The target is a histone acetyltransferase from Paenibacillus.

Target sequence: MGDPLIGWAAARTNDVVFVYEQGGQVVGYIHGSPYELLFSGSLVNVLGFVVKKSRRNQGIGGKLIGHLEQWGQEHGFSGIKLLSHPSRTAAHRFYERRGYRFTKDQKNFIKNWQE

Starting nanobody, numbered sequentially along its chain: EVQLVESGGGVVQPGGSLRLSCAASGFLVEDKLMHWVRQAPGKGPEWVSSIVGIGGLTLYADSVKGRFTISRDNSKNTLYLQMNSLRPEDTALYYCARTLHDGLIYVTDLRYFQYSSQGTLVTVSS

The two are predicted to dock like this:
Amino acid sequence: MGDPLIGWAAARTNDVVFVYEQGGQVVGYIHGSPYELLFSGSLVNVLGFVVKKSRRNQGIGGKLIGHLEQWGQEHGFSGIKLLSHPSRTAAHRFYERRGYRFTKDQKNFIKNWQE
Amino acid sequence: EVQLVESGGGVVQPGGSLRLSCAASGFLVEDKLMHWVRQAPGKGPEWVSSIVGIGGLTLYADSVKGRFTISRDNSKNTLYLQMNSLRPEDTALYYCARTLHDGLIYVTDLRYFQYSSQGTLVTVSS
Repeated sequence: MGDPLIGWAAARTNDVVFVYEQGGQVVGYIHGSPYELLFSGSLVNVLGFVVKKSRRNQGIGGKLIGHLEQWGQEHGFSGIKLLSHPSRTAAHRFYERRGYRFTKDQKNFIKNWQE
Repeated sequence: EVQLVESGGGVVQPGGSLRLSCAASGFLVEDKLMHWVRQAPGKGPEWVSSIVGIGGLTLYADSVKGRFTISRDNSKNTLYLQMNSLRPEDTALYYCARTLHDGLIYVTDLRYFQYSSQGTLVTVSS
């Protein structure tokens, strides 16, 4: 048990989640997943990024995404990708201030087998 | 006083199902990062699943994805693990745990897990 390099969470092929706990409560998390590309550098895809409303604007979001960025660099990823709902303008400004570049809008389609 | 009490283990045939429960006292499960960890005879602890307090995000080890489901009932302050399609290699002593750490932490950083003391035994035998 004690070797962090053997832990499942250190493996590049698995999702990673970091949490921020404050005052005995989990107040935020960030969830990254490998996004492997065949012909360019692979990215960490952010699948969830939440900070409790009452704890926002205290730098917790920056600590979470900054740590995910560090993790991605240490594990050979070329960057981070994320999607953000068009209405979340404060989040868009947060990303831009941290050096993220808006690239494009996309339509989202899903097909579920069990319908 | 903080306590975690598991129940629901037993002997089951391969392909069977069990539901484990972990009743918590002294803290709210909805506030914490909660886990299931198992230890097979002669082996070290293996992380199985986690549920994040806010947002309800659930995570699973590859070995159990699609077969096990972690959940909680906040009104009963209880964590659950539904185990379906059980296999002989799932035989283990199952513990629930919470993370004790202030600040930034990796979800499965076992150094900061506070475990229940006894565990509940699951035996899958044909």

All structures and binding effects here are model predictions, and experiments might show something different.

## Mutant 1: positions 103 and 105

The first mutant changes Gly103 to Ala and Ile105 to Thr in CDR3, the binder's third binding loop. In the starting design, which serves as the parent, their backbones hydrogen-bond to those of target Glu21 and Val19 respectively, and Ile105 also rests against Val19.

The calculation disfavors the pair and finds no reliable binding pose. Ala may crowd the backbone pairing, or Thr may be too polar beside target Val19.

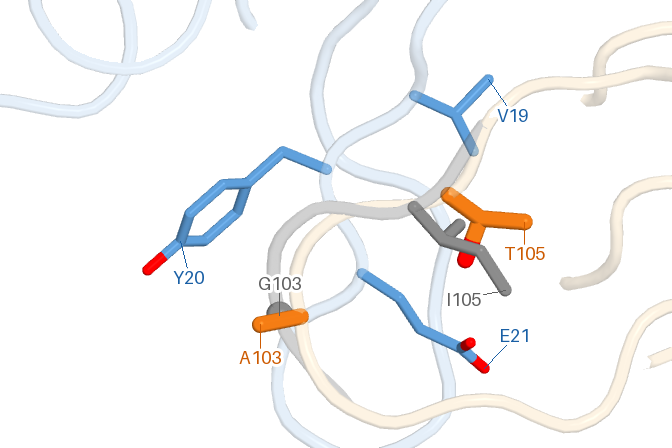
Gly103 to Ala and Ile105 to Thr near target Val19 and Glu21, with old side chains gray, new ones orange and target residues blue. Throughout, dashed lines are the polar contacts of just the one model drawn; the discussion ignores those that don't recur across predictions.

## Mutant 2: positions 105 and 108

The binder replacements are Ile105 to Val and Thr108 to Val. Ile105 pairs with and leans on target Val19, while Thr108 touches target Trp8.

This mutant is favored by the calculation and becomes the parent. Val105 keeps the backbone bond, and the pose shifts so that binder Val108 and Trp47 meet target Ala11 and binder Leu110 meets target Trp8. The added nonpolar contact may explain the gain, though neither replacement can be credited alone.

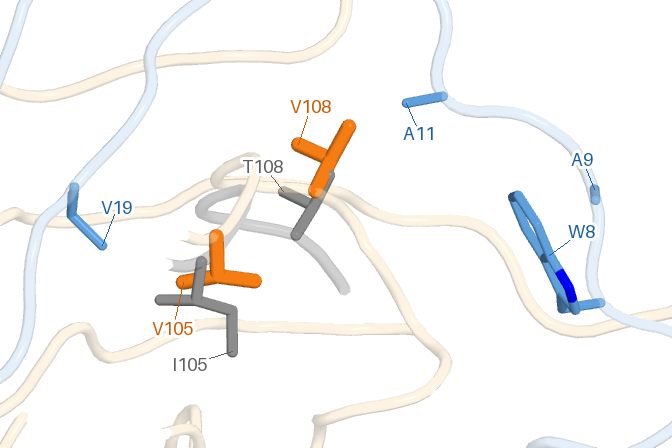
Ile105 to Val and Thr108 to Val with target Trp8, Ala11 and Val19.

## Mutant 3: positions 108 and 110

Val108 to Ser and Leu110 to Thr alter the binder residues lying against target Ala11 and Trp8, respectively.

The calculation disfavors this version, so the parent stays. Neither new residue holds a steady contact, the pose moves, and binder Trp47 leaves target Ala11. Shrinking both side chains and making them polar probably loosens this hydrophobic patch.

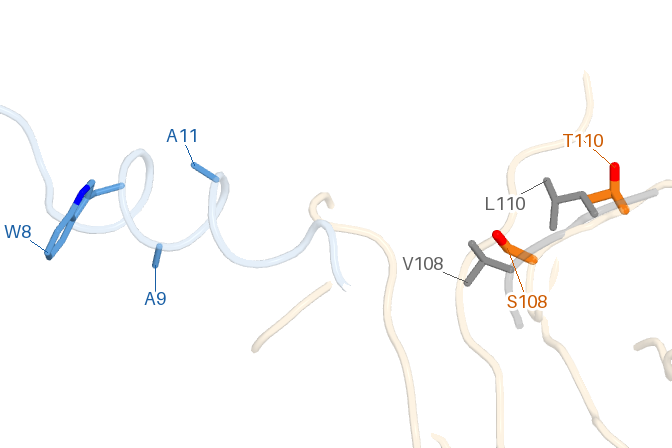
Val108 to Ser and Leu110 to Thr beside target Trp8, Ala9 and Ala11.

## Mutant 4: positions 105, 106 and 110

Three binder replacements come together: Val105 to Glu, Tyr106 to Asn and Leu110 to His. On the target, Val105 pairs with Val19, Tyr106 covers Val16 and Phe18, and Leu110 touches Trp8.

The combination is strongly disfavored, and the model cannot place it with confidence. All three put polar groups beside nonpolar target residues, where shedding bound water is likely to be costly.

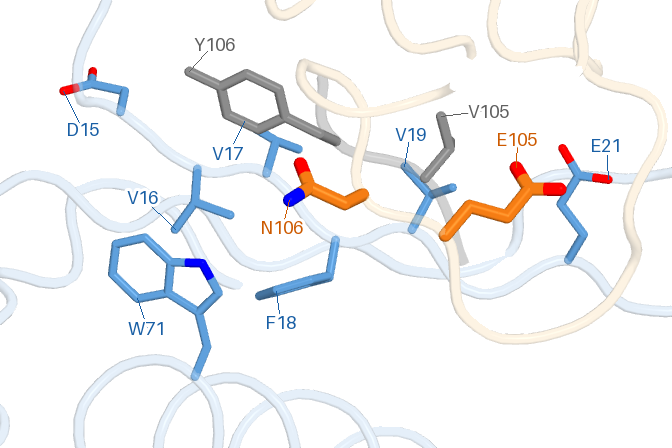
Val105 to Glu and Tyr106 to Asn along target Val16, Phe18 and Val19.

## Mutant 5: positions 99 and 102

This binder carries Thr99 to Lys and Asp102 to Tyr. Thr99 only grazes target Glu21, and Asp102 lightly brushes target Glu21, Gln22 and Gly23.

The calculation heavily disfavors the mutant, and no dependable pose emerges. Both new side chains are larger, so crowding is plausible: light contact does not guarantee spare room.

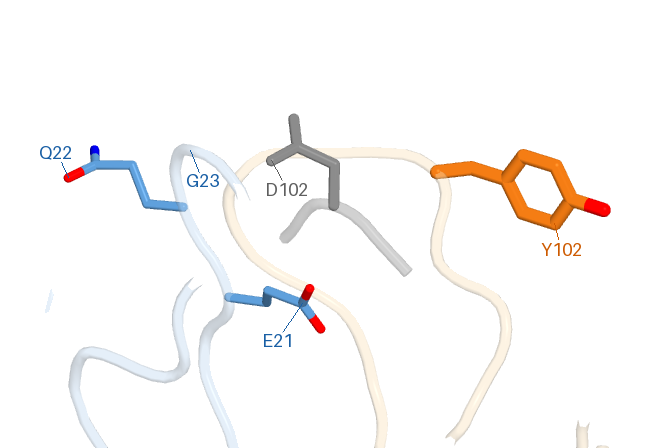
Asp102 to Tyr, overlaid on the parent's pose, near target Glu21, Gln22 and Gly23.

## Mutant 6: position 104

The only replacement is Leu104 to Val. Binder Leu104 sits between the target's strand residues Phe18 and Tyr20 and its helix residues Lys63, Leu64 and His67.

Val is favored by the calculation and is carried forward. It touches the same five residues, so the contacts alone do not explain the gain. Val branches at its beta carbon and suits extended backbones, which may help this stretch pair with the target strand.

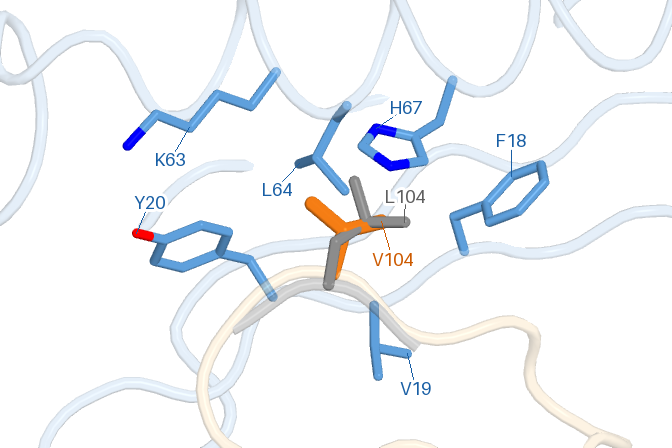
Leu104 to Val among target Phe18, Tyr20, Lys63, Leu64 and His67.

## Mutant 7: positions 54 and 106

Ile54 to Leu, in the binder's CDR2, accompanies Tyr106 to Leu. Ile54 spans target Val26 through Tyr29, plus Val50 and Lys52, while Tyr106 lies on target Val16 and Phe18.

The calculation favors the pair, making this the new parent. Leu54 retains target Val27, Gly28, Val50 and Lys52, Leu106 retains only Phe18, and binder Val52 loses target Tyr29. Since contact shrinks, any benefit may lie in a less strained fit at either site.

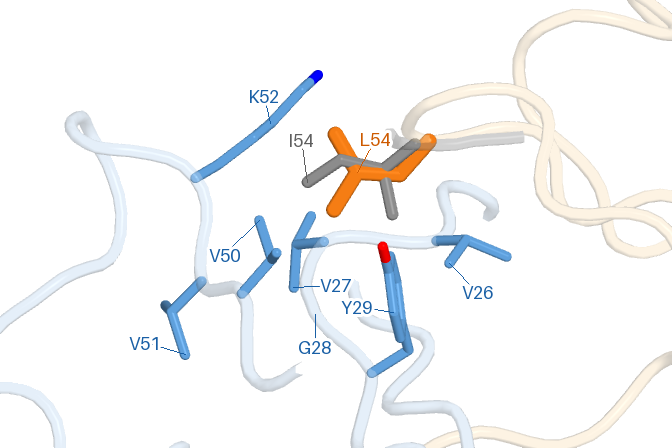
Ile54 to Leu against target Val26 through Tyr29, Val50 and Lys52.

## Mutant 8: position 111

Arg111 to Ile changes a binder residue that rests on target Pro4.

This single replacement is sharply disfavored by the calculation. Ile111 hardly reaches Pro4, although binder Asp102 gains a hydrogen bond to the backbone of target Gly23. Arg's length or charge may matter, but so small a contact change does not readily explain so large an effect.

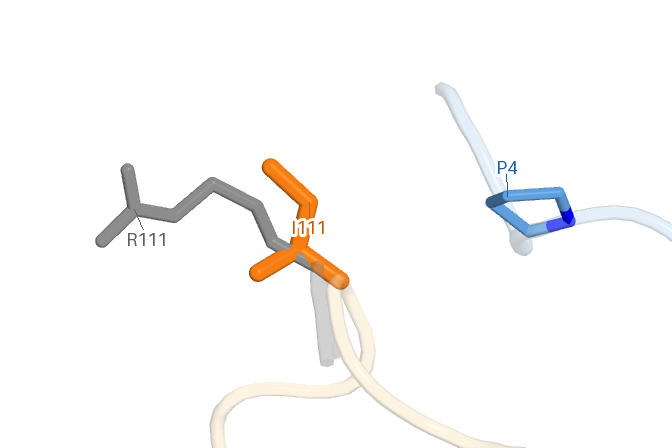
Arg111 to Ile beside target Pro4.

## Mutant 9: positions 104 and 111

Here the binder takes Val104 to Ile and Arg111 to Met. Val104 occupies the pocket between the target's strand and helix, and Arg111 touches target Pro4.

The calculation disfavors the result by a wide margin. Ile104 loses target Lys63, Met111 merely skims target Trp8, and binder Pro45 and Tyr115 pick up target Leu5. Given mutant 8, losing Arg111 could be explanation enough, which leaves the effect of Ile104 uncertain.

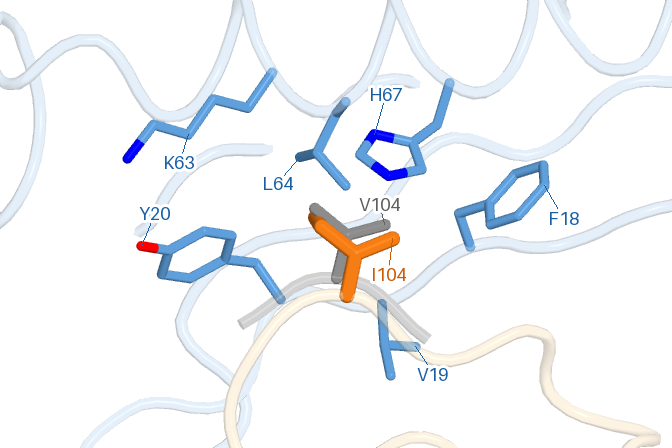
Val104 to Ile with target Phe18, Tyr20, Lys63, Leu64 and His67.

## Mutant 10: positions 31, 33 and 104

The binder replacements are Asp31 to Asn, Leu33 to Ile and Val104 to Glu. Asp31 touches and hydrogen-bonds to target Gln25 and pairs its backbone with target Val26. Leu33 contacts target Val19, and Val104 fills the pocket.

Strongly disfavored by the calculation, this mutant has no trustworthy pose. Burying Glu's charge beside target Phe18 and Leu64 is the likeliest problem, though the other replacements may contribute.

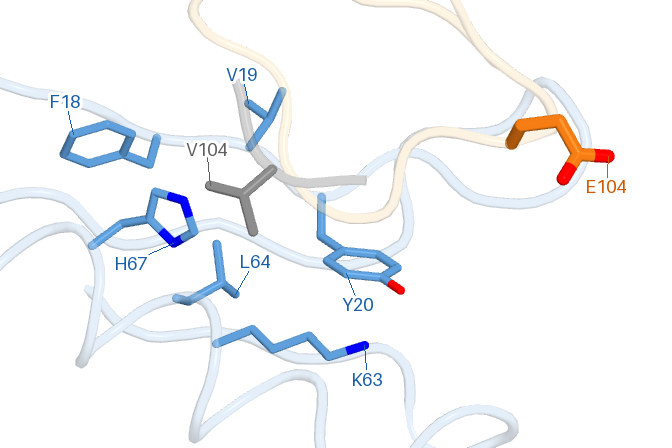
Val104 to Glu, overlaid on the parent's pose, among target Phe18, Tyr20 and Leu64.

## Mutant 11: position 104

Val104 to Ser is made alone, at the binder position surrounded by target Phe18, Tyr20, Lys63, Leu64 and His67.

The calculation strongly disfavors Ser and cannot settle on a pose. A small, uncharged polar residue is enough to disrupt predicted binding, which suggests that the pocket needs nonpolar filling.

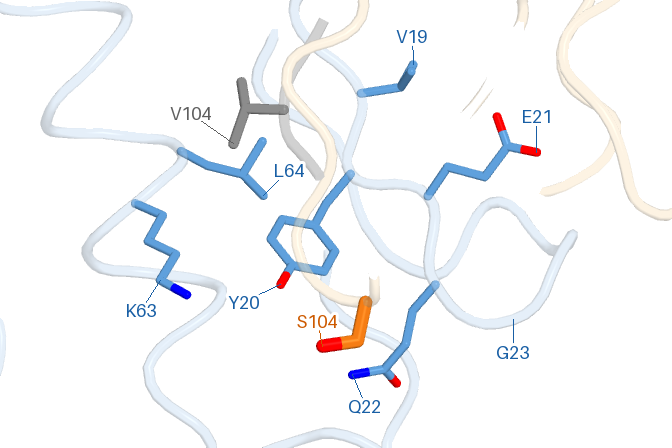
Val104 to Ser, overlaid on the parent's pose, near target Tyr20, Lys63 and Leu64.

## Mutant 12: position 32

Lys32 to Ile falls in the binder's CDR1. Lys32 forms a salt bridge with target Glu21 and lies against target Gly24, hydrogen-bonding to its backbone.

The calculation is essentially indifferent, and the parent is retained. Ile32 rests on target Gln25, while binder Asp31 trades its hydrogen bond with Gln25 for a salt bridge with target Lys52. Binder Val52 also regains target Tyr29, so gains may offset losses.

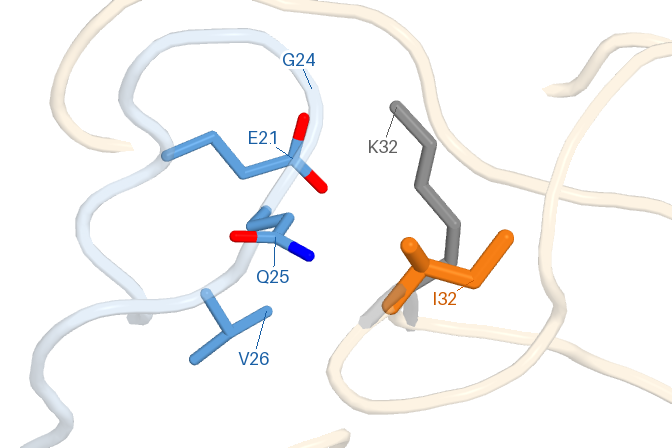
Lys32 to Ile with target Glu21, Gly24 and Gln25.

## Mutant 13: positions 103, 105 and 111

This binder combines Gly103 to Lys, Val105 to Met and Arg111 to Trp. The first two positions pair with the target backbone at Glu21 and Val19, and Arg111 contacts target Pro4.

The set is heavily disfavored, with no convincing placement on the target. Long side chains may disturb the strand pairing, but the loss of Arg111 is also a suspect.

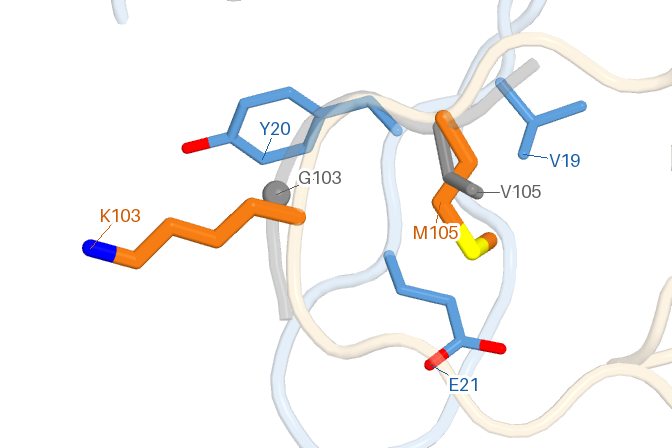
Gly103 to Lys and Val105 to Met along target Val19, Tyr20 and Glu21.

## Mutant 14: positions 105, 109 and 111

Val105 to Ile joins Asp109 to Thr and Arg111 to Tyr in the binder. Val105 bonds to the backbone of target Val19, Asp109 has no lasting target contact, and Arg111 meets target Pro4.

The calculation greatly disfavors the mutant and leaves its pose uncertain. Ile105 is compatible with a pose in the starting design, so suspicion falls more on the removal of the two charged residues, especially Arg111.

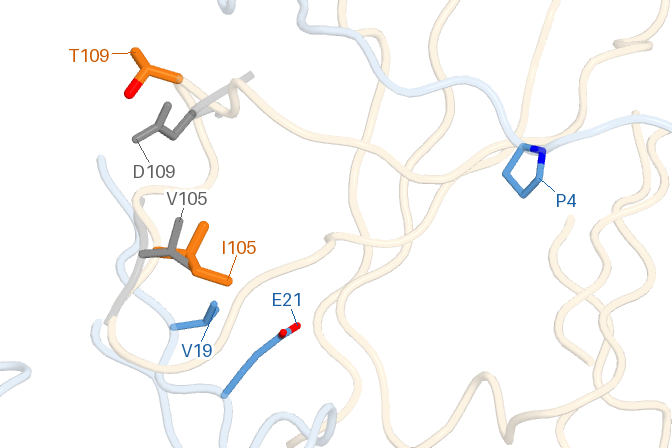
Val105 to Ile and Asp109 to Thr with target Pro4, Val19 and Glu21.

## Mutant 15: positions 54 and 101

Leu54 to Ile restores a starting binder residue, alongside His101 to Ser. Leu54 contacts target Val27, Gly28, Val50 and Lys52, while His101 just reaches target Glu21.

The pair is disfavored by the calculation. Yet binder Ile54 and Val52 both gain target Tyr29, and Ser101 makes a backbone hydrogen bond to target Glu21. These contacts do not explain the outcome. A preference for Leu54 would agree with mutant 7, but neither mutant isolates it.

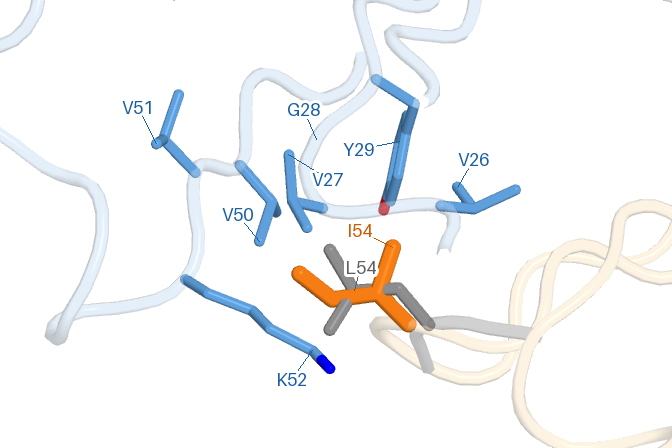
Leu54 to Ile near target Val27, Tyr29, Val50 and Lys52.

## Mutant 16: positions 32, 102 and 108

The binder receives Lys32 to Ser, Asp102 to Asn and Val108 to Gly. Lys32 bonds to target Glu21 and Gly24, Asp102 brushes target Glu21 through Gly23, and Val108 lies on target Trp8 in this parent.

The calculation favors the trio, and all three enter the parent. Ser32 keeps the bond to target Gly24 without the salt bridge. Asn102 hydrogen-bonds through its backbone to target Glu21 and also bonds to the backbone of target Gly23, while Gly108 has no stable contact.

Elsewhere, binder Val52 and Thr99 gain target Val26 and Glu21, respectively. Binder Asp31 loses its bond to target Gln25, and binder Leu54 leaves target Val27. Removing a negative charge near Glu21 may help, though the credit cannot be divided.

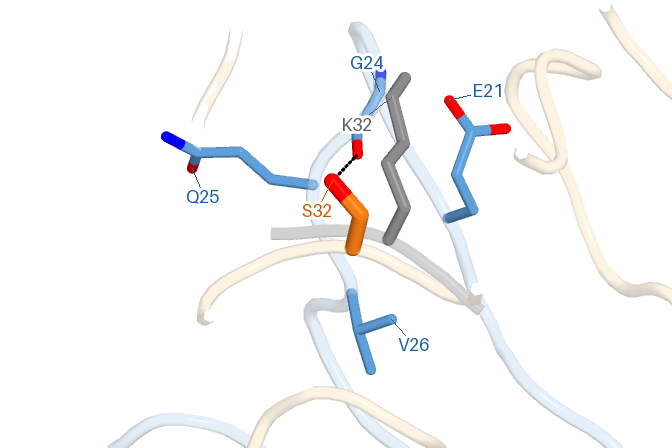
Lys32 to Ser beside target Glu21, Gly24, Gln25 and Val26.

## Mutant 17: positions 52, 99 and 104

Val52 to Trp, Thr99 to Lys and Val104 to Met each enlarge a binder side chain. Val52 touches target Val19, Val26 and Tyr29, Thr99 touches target Glu21, and Val104 sits in the pocket.

This mutant is strongly disfavored by the calculation. Trp52 adds target Val17 and Met104 keeps the pocket contacts, but Lys99 scarcely meets Glu21. The pose shifts, separating binder Ser32, Leu57 and Asp62 from target Gly24, Val17 and Asn14, respectively. The combined bulk probably pushes the binder out of place.

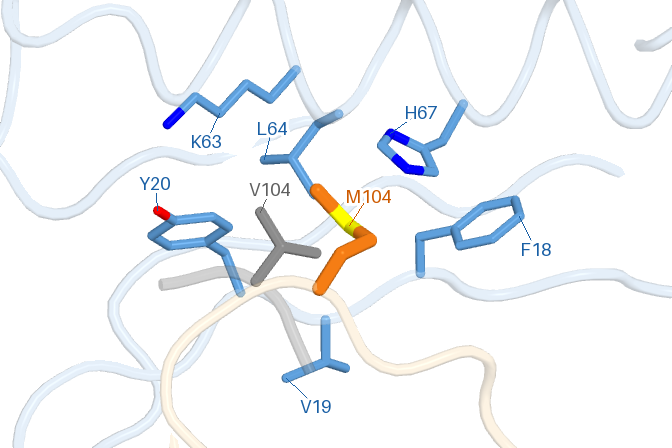
Val104 to Met among target Phe18, Tyr20, Lys63, Leu64 and His67.

## Mutant 18: positions 31 and 32

Asp31 to Ser and Ser32 to Ile change binder neighbors that hydrogen-bond to the target backbone at Val26 and Gly24, respectively.

The calculation disfavors them by a large margin. Ser31 keeps its backbone bond, but Ile32 has no hydroxyl to offer Gly24 and makes only glancing contacts. Binder Leu33 and Val52 lose target Val19 and Val26, and binder Asn102 loses its bond to target Glu21. Ile32 is tolerated in mutant 12, where Asp31 forms a salt bridge, so its cost may depend on the residues around it.

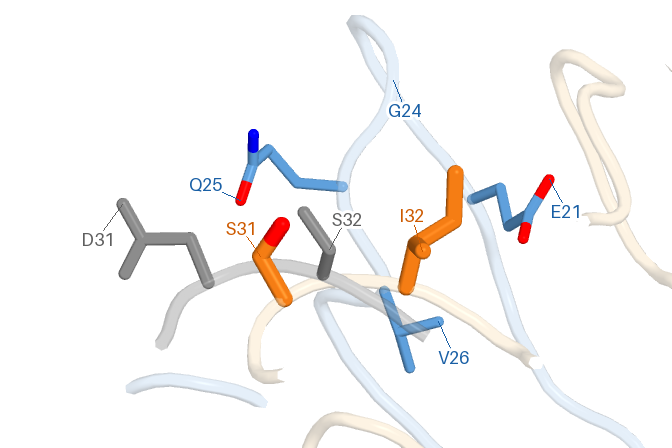
Asp31 to Ser and Ser32 to Ile with target Glu21, Gly24, Gln25 and Val26.

## What the predictions favor

Mutant 16 is the best design overall, strongly favored over the start and with a confidently predicted interface. Relative to the start, it carries Lys32 to Ser, Ile54 to Leu, Asp102 to Asn, Leu104 to Val, Ile105 to Val, Tyr106 to Leu and Thr108 to Gly.

Final sequence: EVQLVESGGGVVQPGGSLRLSCAASGFLVEDSLMHWVRQAPGKGPEWVSSIVGLGGLTLYADSVKGRFTISRDNSKNTLYLQMNSLRPEDTALYYCARTLHNGVVLVGDLRYFQYSSQGTLVTVSS

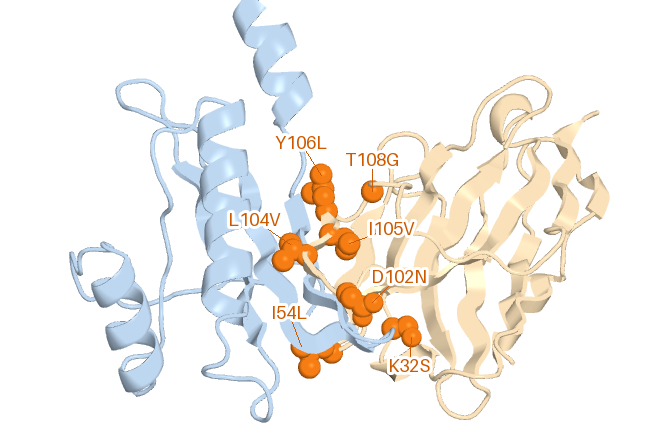
The whole final complex, with the target pale blue, the binder pale orange and side chains that differ from the start as orange spheres.

The predictions favor a binder whose CDR3 lies along the target strand, with Gly103, Val105 and Val107 pairing backbone to backbone with target Glu21, Val19 and Val17. The clearest side-chain preference is for a compact hydrophobic residue at binder position 104, where Val is favored over both Leu and Ser in single replacements.

Around this core, binder Leu33, Val52, Leu54, Leu57, Leu59 and Leu106 cover the target's strands with nonpolar side chains. Near the target's turn at Gly23 and Gly24, the favored combination uses neutral hydrogen-bonding residues, binder Ser32 and Asn102, while binder Asp31 pairs with the backbone of target Val26. Binder position 108 can do without a side chain in this setting.

The predictions argue against polar residues at binder position 104, and against replacing binder Arg111, even though it is not among the final design's steady contacts. Less certainly, because the replacements come in groups, they also disfavor polar residues at binder positions 105, 106 and 110 and extra bulk at 52, 99, 102 and 103.